Engineer: One tyrosine stands out as the only aromatic residue at this site, on an excisionase-family DNA-binding protein from Pseudonocardiaceae.

The target is: MSTTLDQRTVLPPDESELREELERLADVLHARTVDRPLTRVARLVGPDGGQVELPEELYQLLLQVVDDLNNGLAVVIQPSNAVLTTQEAADLLHISRPTLVKLLERGEIEYHKVGRHRRIYLRDVLEYDERVRHEREAALDEMARESAHDGTSDRMTGFISTR

The starting minibinder is: SPEDMRRLMEEAAALALAVALIMRALGFPPGQPWAMEVEDKRTGLEVTARFVVNEDGSISIRVRPN

This is the structural model for those sequences.
């Protein structure tokens, strides 16, 4: 069952000791530029002694979690086919619900209706977020060129991140 | 080598911390001992990172070579 974001969200730790340890570990992982995939194997061992080998994809994902949390990002664990309400999609994009509704009405994010309710796939929200990132980067490049040619800049001052 | 062991221990600690933070966020029962065993097949080195999410929400991790 898909839950609210607060039940499946890992936040950067608030505790000073844990933040320092997270930073140290992330720094050590970044200092490793040698790519040696498939040479390391990890097993998770439970309290009763049961154990499971981590698939390589999970191994690398866990290392990425350390890095993301150290950069101040929240990590949200949900299936990519999760269905979001408008409020949940707005929360994920860090915008207001009315702003999200305007994006839906403009067709900038795909949605579908079940009865009277708008439903948005998580993957469509993520595709929009990636598209906005690309468009923002392109607009900044264009504004740099236009500034050299006496352009007036009308720049968005906020950003939207799901990372 | 000592550097290889240190690197493996740090990676095991990182994996353990990631799992502990996820378990805490997901509400796994606290106070239970867990371990992450990591082997580097290239060097043959192996380490164990034992960890626990404490009752007060803090996280304890200890890493030792095998």
């Amino acid at each position: 069952m898909s839950t609210t974001l607060d039940q499946r969200t890992v936040l950067p730790p608030d505790e000073s000791e844990l933040r320092e340890e997270l930073e140290r570990l992330a720094d050590v992982l970044h200092a490793r530029t040698v790519d040696r995939p498939l040479t390391r194997v990890a097993r998770l061992v439970g309290p009763d002694g049961g154990q499971v080998e981590l698939p390589e994809e999970l191994y690398q994902l866990l290392l990425q979690v350390v890095d993301d949390l150290n950069n101040g990002l929240a990590v949200v664990i949900q299936p990519s086919n999760a269905v979001l309400t408008t409020q949940e999609a707005a929360d994920l994009l860090h915008i207001s619900r009315p702003t999200l509704v305007k994006l839906l009405e403009r067709g900038e994010i795909e949605y579908h209706k079940v009865g009277r309710h708008r439903r948005i796939y998580l993957r469509d929200v993520l595709e929009y977020d990636e598209r906005v990132r690309h468009e923002r980067e392109a607009a900044l490049d264009e504004m740099a060129r236009e500034s050299a040619h006496d352009g007036t800049s009308d720049r968005m001052t906020g950003f939207i991140s799901t990372r | 080598s000592p550097e290889d062991m240190r690197r493996l221990m740090e990676e095991a600690a990182a994996l353990a911390l990631a799992v502990a933070l996820i378990m805490r966020a997901l509400g796994f029962p606290p106070g239970q001992p867990w371990a992450m065993e990591v082997e580097d097949k290239r060097t043959g080195l192996e380490v164990t990172a034992r960890f626990v999410v404490n009752e007060d929400g803090s996280i304890s991790i200890r890493v030792r070579p095998n």

Analyst: That is the target's Tyr59. The binder's first helix lies against it and neighboring helices, while a binder strand pairs with a target strand. Every structure and outcome here is computed, not measured.

Engineer: In the first trial, does the binder attach better after p.Glu10Tyr and p.Glu37Leu?

Analyst: No, about as before in the prediction, so neither stays. Helix residue 10 trades a salt bridge with the target's Arg24 for packing on Leu25, perhaps an even exchange. Strand residue 37 keeps its backbone hydrogen bond to the target's Arg43.

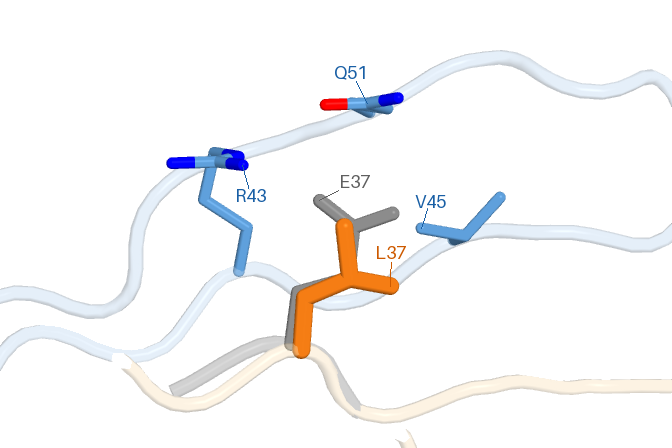
The change p.Glu37Leu beside target Arg43, Val45 and Gln51, with the old side chain gray, the new one orange and target residues blue. Only one of the repeated predictions is pictured each time, with dashes for its possible hydrogen bonds; a bond that most other predictions lack is treated as absent in the text.

Engineer: True or false: p.Leu15Pro with p.Leu26Ala favors binding.

Analyst: True, as modelled, and both enter the running best. Pro15 touches the target's Tyr59, Leu62 and Leu63, as leucine does, and residue 26 only grazes the target either way. Proline usually strains a helix, and these contacts leave the gain unexplained.

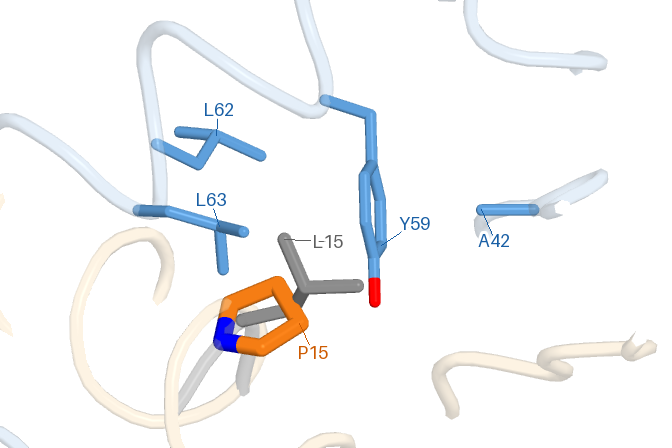
The change p.Leu15Pro near target Tyr59, Leu62 and Leu63.

Engineer: Suppose p.Arg7Trp and p.Glu11Ile are present. Is this a poorer binder?

Analyst: No, it is predicted to be about as good, and neither is kept. Arg7 has no steady partner, whereas Trp7 rests on the target's Arg32 and Arg40. Ile11 reaches the target's Leu29 but gives up salt bridges to both arginines and a hydrogen bond to Tyr59. The effects may cancel.

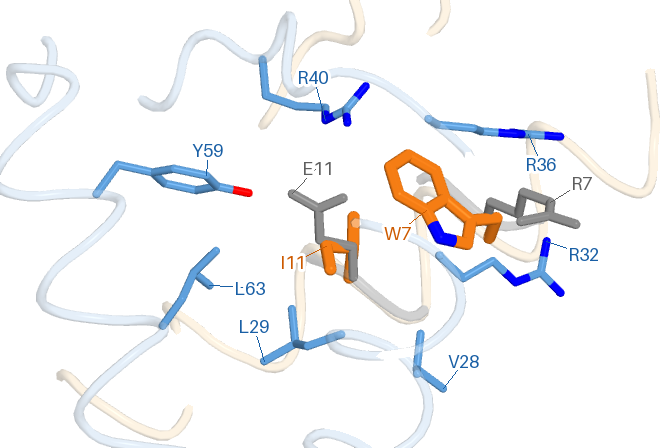
The changes p.Arg7Trp and p.Glu11Ile near target Leu29, Arg32, Arg40 and Tyr59.

Engineer: Say we introduce p.Glu10Asp and p.Ala18Met. Gain, loss or no real change?

Analyst: A large predicted loss. Residue 10 still touches the target's Val28. Ala18 sits against the target's Leu62 and Val65; methionine also reaches Val66 and Leu69, but the binder shifts and loses packing elsewhere along its helix. That suggests too little room for a long side chain.

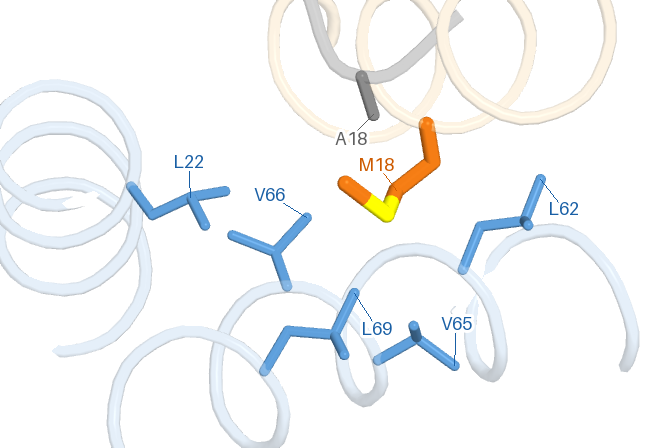
The change p.Ala18Met among target Leu62, Val65, Val66 and Leu69.

Engineer: Does it attach better with p.Asp40Gln and p.Lys41Tyr?

Analyst: No, less well in the model. At the end of the binder's strand, neutral Gln40 loses aspartate's salt bridge to the target's Arg40, a plausible cost. Tyr41 merely preserves lysine's contacts with the target's Thr39 and Val41.

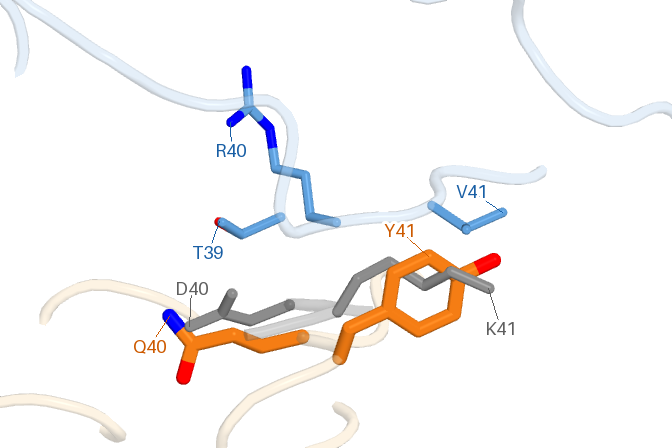
The changes p.Asp40Gln and p.Lys41Tyr beside target Thr39, Arg40 and Val41.

Engineer: True or false: p.Asp4Glu, p.Arg7Trp and p.Glu10Asp together favor binding.

Analyst: True, by prediction, and all three carry forward. Trp7 replaces an unengaged arginine and spreads across the target's Val28, Leu29, Arg32 and Arg36; its broad ring suits both hydrocarbon and arginine surfaces. Asp10 keeps the target's Val28, adds Leu25 and forms a salt bridge with Arg24. Residue 4 has no steady contact either way. No single change can claim the credit.

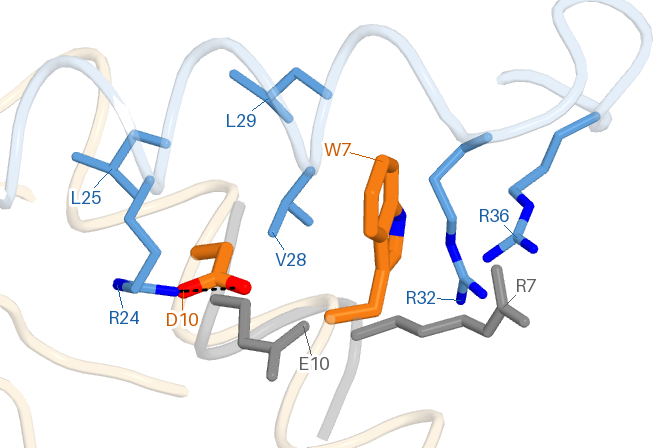
The changes p.Arg7Trp and p.Glu10Asp against target Arg24, Leu25, Val28, Leu29, Arg32 and Arg36.

Engineer: Suppose we add p.Glu3Phe and p.Asp10Leu. A poorer binder?

Analyst: Yes, a poorer one is expected. Glu3 only brushes the target's Arg32, and Phe3 finds no partner. Leu10 retains the packing but cannot pair with the target's Arg24. That may matter, although the earlier tyrosine variant loses this bridge without a net cost.

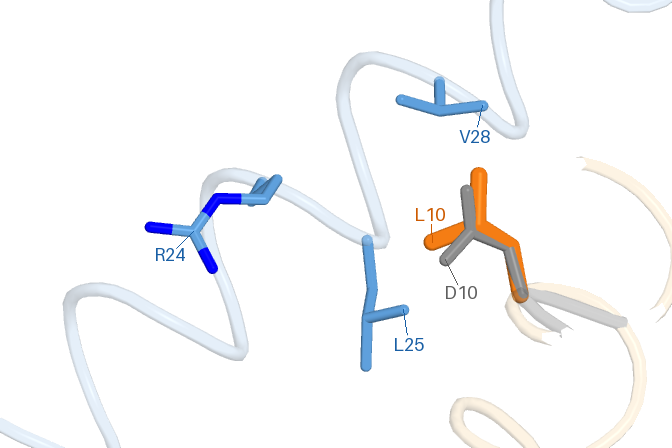
The change p.Asp10Leu near target Arg24, Leu25 and Val28.

Engineer: Say we make p.Arg24Lys, p.Ala25Arg and p.Glu37Arg. Gain, loss or neither?

Analyst: A large computed loss. Binder Lys24 loses arginine's salt bridge to the target's Glu15. Ala25 nestles against the target's Val10, which bulky Arg25 hardly touches. Arg37 preserves the strand contacts, though it brings positive charge beside the target's Arg43. Any of these could contribute.

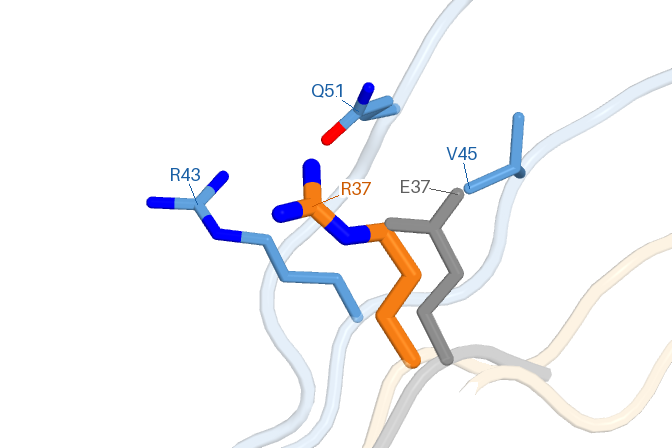
The change p.Glu37Arg beside target Arg43, Val45 and Gln51.

Engineer: Is attachment better after p.Trp7Arg, p.Ala25Arg and p.Ala35Val?

Analyst: No, it is predicted to be far weaker. Arg7 loses all of tryptophan's packing, Arg25 leaves the target's Val10 and approaches the like-charged Arg19, and the binder shifts. Val35 keeps the backbone bond to the target's Val45, so the arginines are the likelier causes.

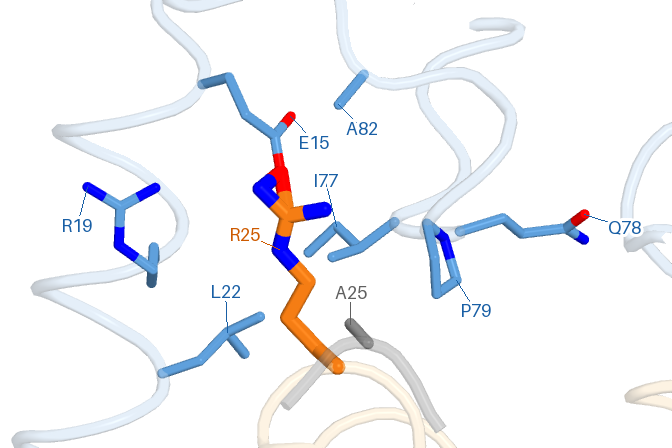
The change p.Ala25Arg near target Glu15, Arg19 and Ile77, with the old binder laid onto the new pose.

Engineer: True or false: p.Ala14Val with p.Lys41Leu favors binding.

Analyst: False; the model has them disfavoring it. Ala14 touches the target's Leu25, and valine adds Leu29, Leu63 and Val66, yet binder Trp7 and Asp10 each lose some packing. The branched side chain may crowd the helices. Leu41 keeps the backbone bond to the target's Thr39.

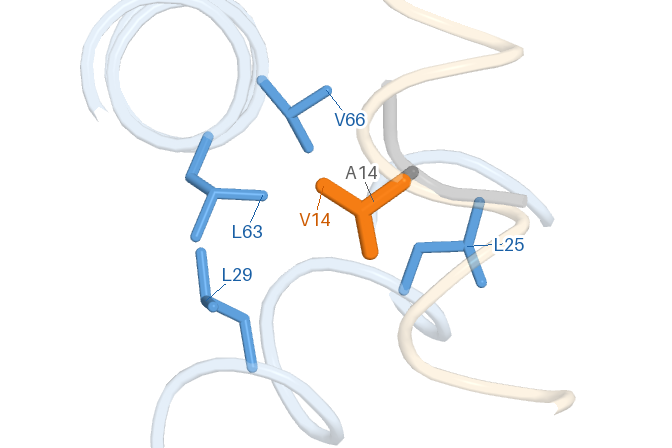
The change p.Ala14Val among target Leu25, Leu29, Leu63 and Val66.

Engineer: Suppose it carries p.Trp7Arg, p.Asp10Arg and p.Arg24Lys. Is it poorer?

Analyst: Yes, far poorer, as predicted. Arg7 replaces broad packing with contact against the target's like-charged Arg32. Arg10 loses the bridge to the target's Arg24, and binder Lys24 loses the one to Glu15. Added positive charge probably suits this arginine-rich patch badly.

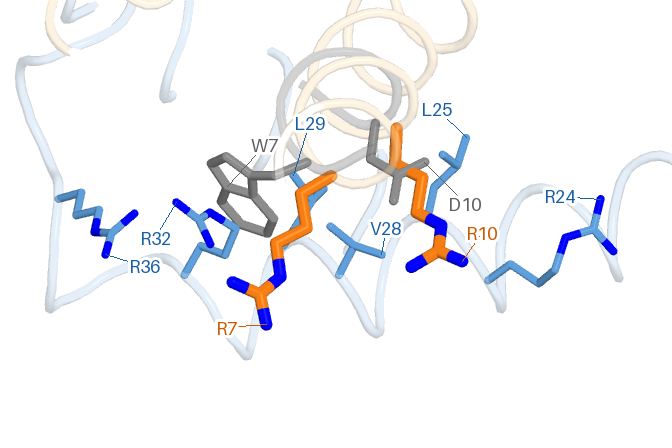
The changes p.Trp7Arg and p.Asp10Arg facing target Arg24, Val28 and Arg32.

Engineer: Say we try p.Pro15Leu and p.Arg24Lys. Which way does binding go?

Analyst: A predicted loss. Leu15 adds the target's Leu63 to proline's contacts with Tyr59 and Leu62, but Lys24 again fails to hold the target's Glu15, perhaps for lack of arginine's reach. The two effects cannot be separated.

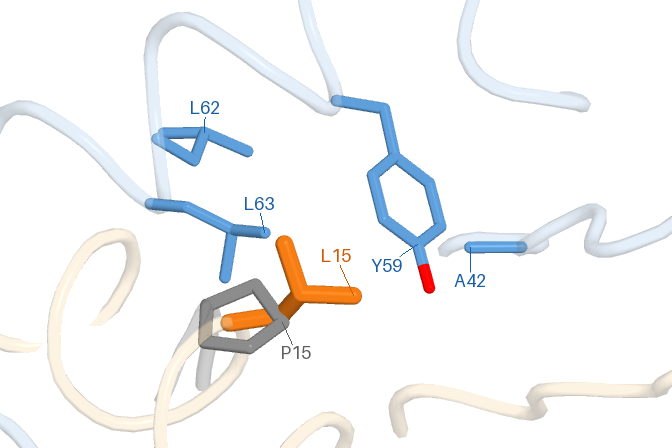
The change p.Pro15Leu near target Tyr59, Leu62 and Leu63.

Engineer: Does it attach better with p.Glu11Ile and p.Leu45Asp?

Analyst: Yes, better in the model, and both join the running best. Ile11 gives up a salt bridge to the target's Arg40 but retains the backbone hydrogen bond to Tyr59. Residue 45, on the second strand, has no steady target contact either way. Meanwhile binder Glu4 pairs with the target's Arg32, and Trp7 trades Leu29 for Thr33 and Val34, so the benefit may be indirect.

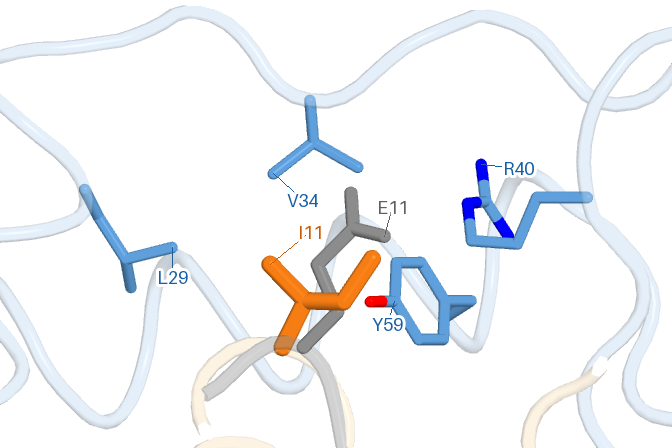
The change p.Glu11Ile near target Leu29, Val34, Arg40 and Tyr59.

Engineer: True or false: p.Ala18Arg with p.Met36Arg favors binding.

Analyst: False; predicted binding is far worse, with no reliable placement of the binder. In the running best, Ala18 meets the target's Leu62 and Val65, and Met36 meets Leu54. Burying charges against these nonpolar residues is probably costly.

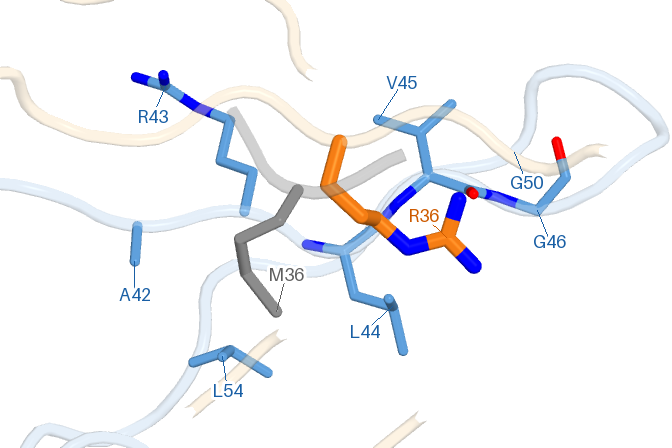
The change p.Met36Arg near target Leu44 and Leu54, with the variant laid onto the earlier design's pose.

Engineer: Suppose we use p.Arg6Pro and p.Met36Gln. Poorer?

Analyst: Yes, far poorer by prediction, and the binder's position is too uncertain to read contacts from. Arg6 has no steady target partner, but proline could disturb its helix. Glutamine puts a polar group where methionine rests on the target's Leu54. Either could be responsible.

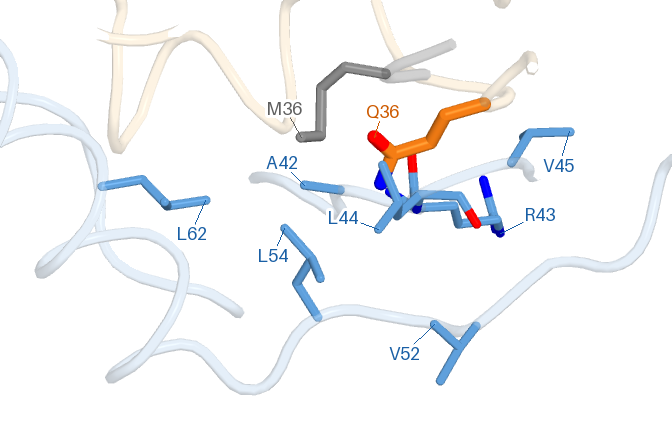
The change p.Met36Gln near target Leu44, Val52 and Leu54, with the variant laid onto the earlier design's pose.

Engineer: Say we combine p.Trp7Arg and p.Pro15Leu. Gain, loss or neither?

Analyst: A large modelled loss. Arg7 abandons the target's Val28, Arg32, Thr33 and Val34 and sits near the like-charged Arg40, while binder Glu4 loses its bridge. Leu15 again adds the target's Leu63. Losing tryptophan looks the likelier cause, though it is not isolated.

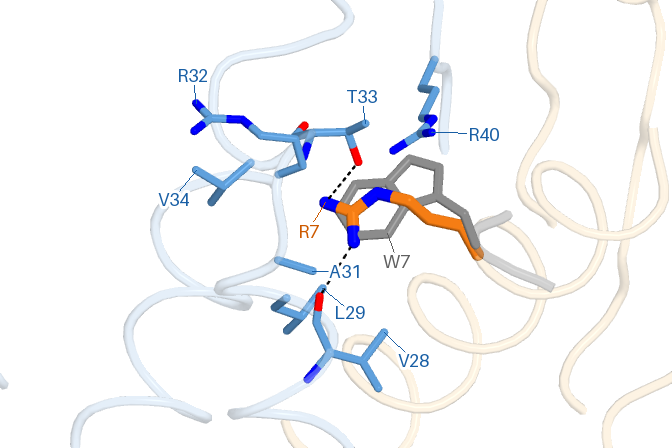
The change p.Trp7Arg near target Val28, Arg32, Thr33, Val34 and Arg40.

Engineer: Which design is best overall?

Analyst: The one carrying p.Asp4Glu, p.Arg7Trp, p.Glu10Asp, p.Glu11Ile, p.Leu15Pro, p.Leu26Ala and p.Leu45Asp. It is predicted to bind far better than the start, with a confidently modelled interface.

Its sequence is: SPEEMRWLMDIAAAPALAVALIMRAAGFPPGQPWAMEVEDKRTGDEVTARFVVNEDGSISIRVRPN

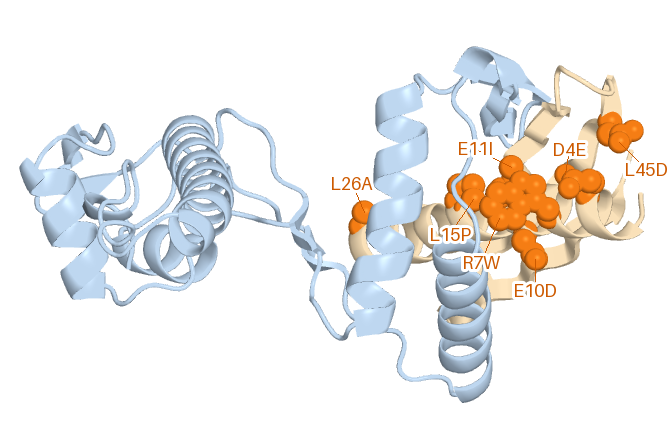
The final complex, with the target pale blue, the binder pale orange and side chains that differ from the start as orange spheres.

Engineer: So what does this target want from a binder?

Analyst: With the caveat that changes always come in groups, the predictions favor a broad aromatic at binder position 7, acids at 4 and 10 facing the target's Arg32 and Arg24, and arginine at 24 facing its Glu15. They favor small side chains at binder positions 14, 18 and 25, and accommodate isoleucine at 11 and proline at 15 beside the target's Tyr59. Binder residues 35, 37, 39 and 41 supply backbone pairing with the target's strand, while nonpolar Trp34 and Met36 cover its Leu44 and Leu54. The predictions argue against positive charge near the target's arginines, polar groups at binder position 36, and extra bulk where the helices already fit closely, even when it adds contacts.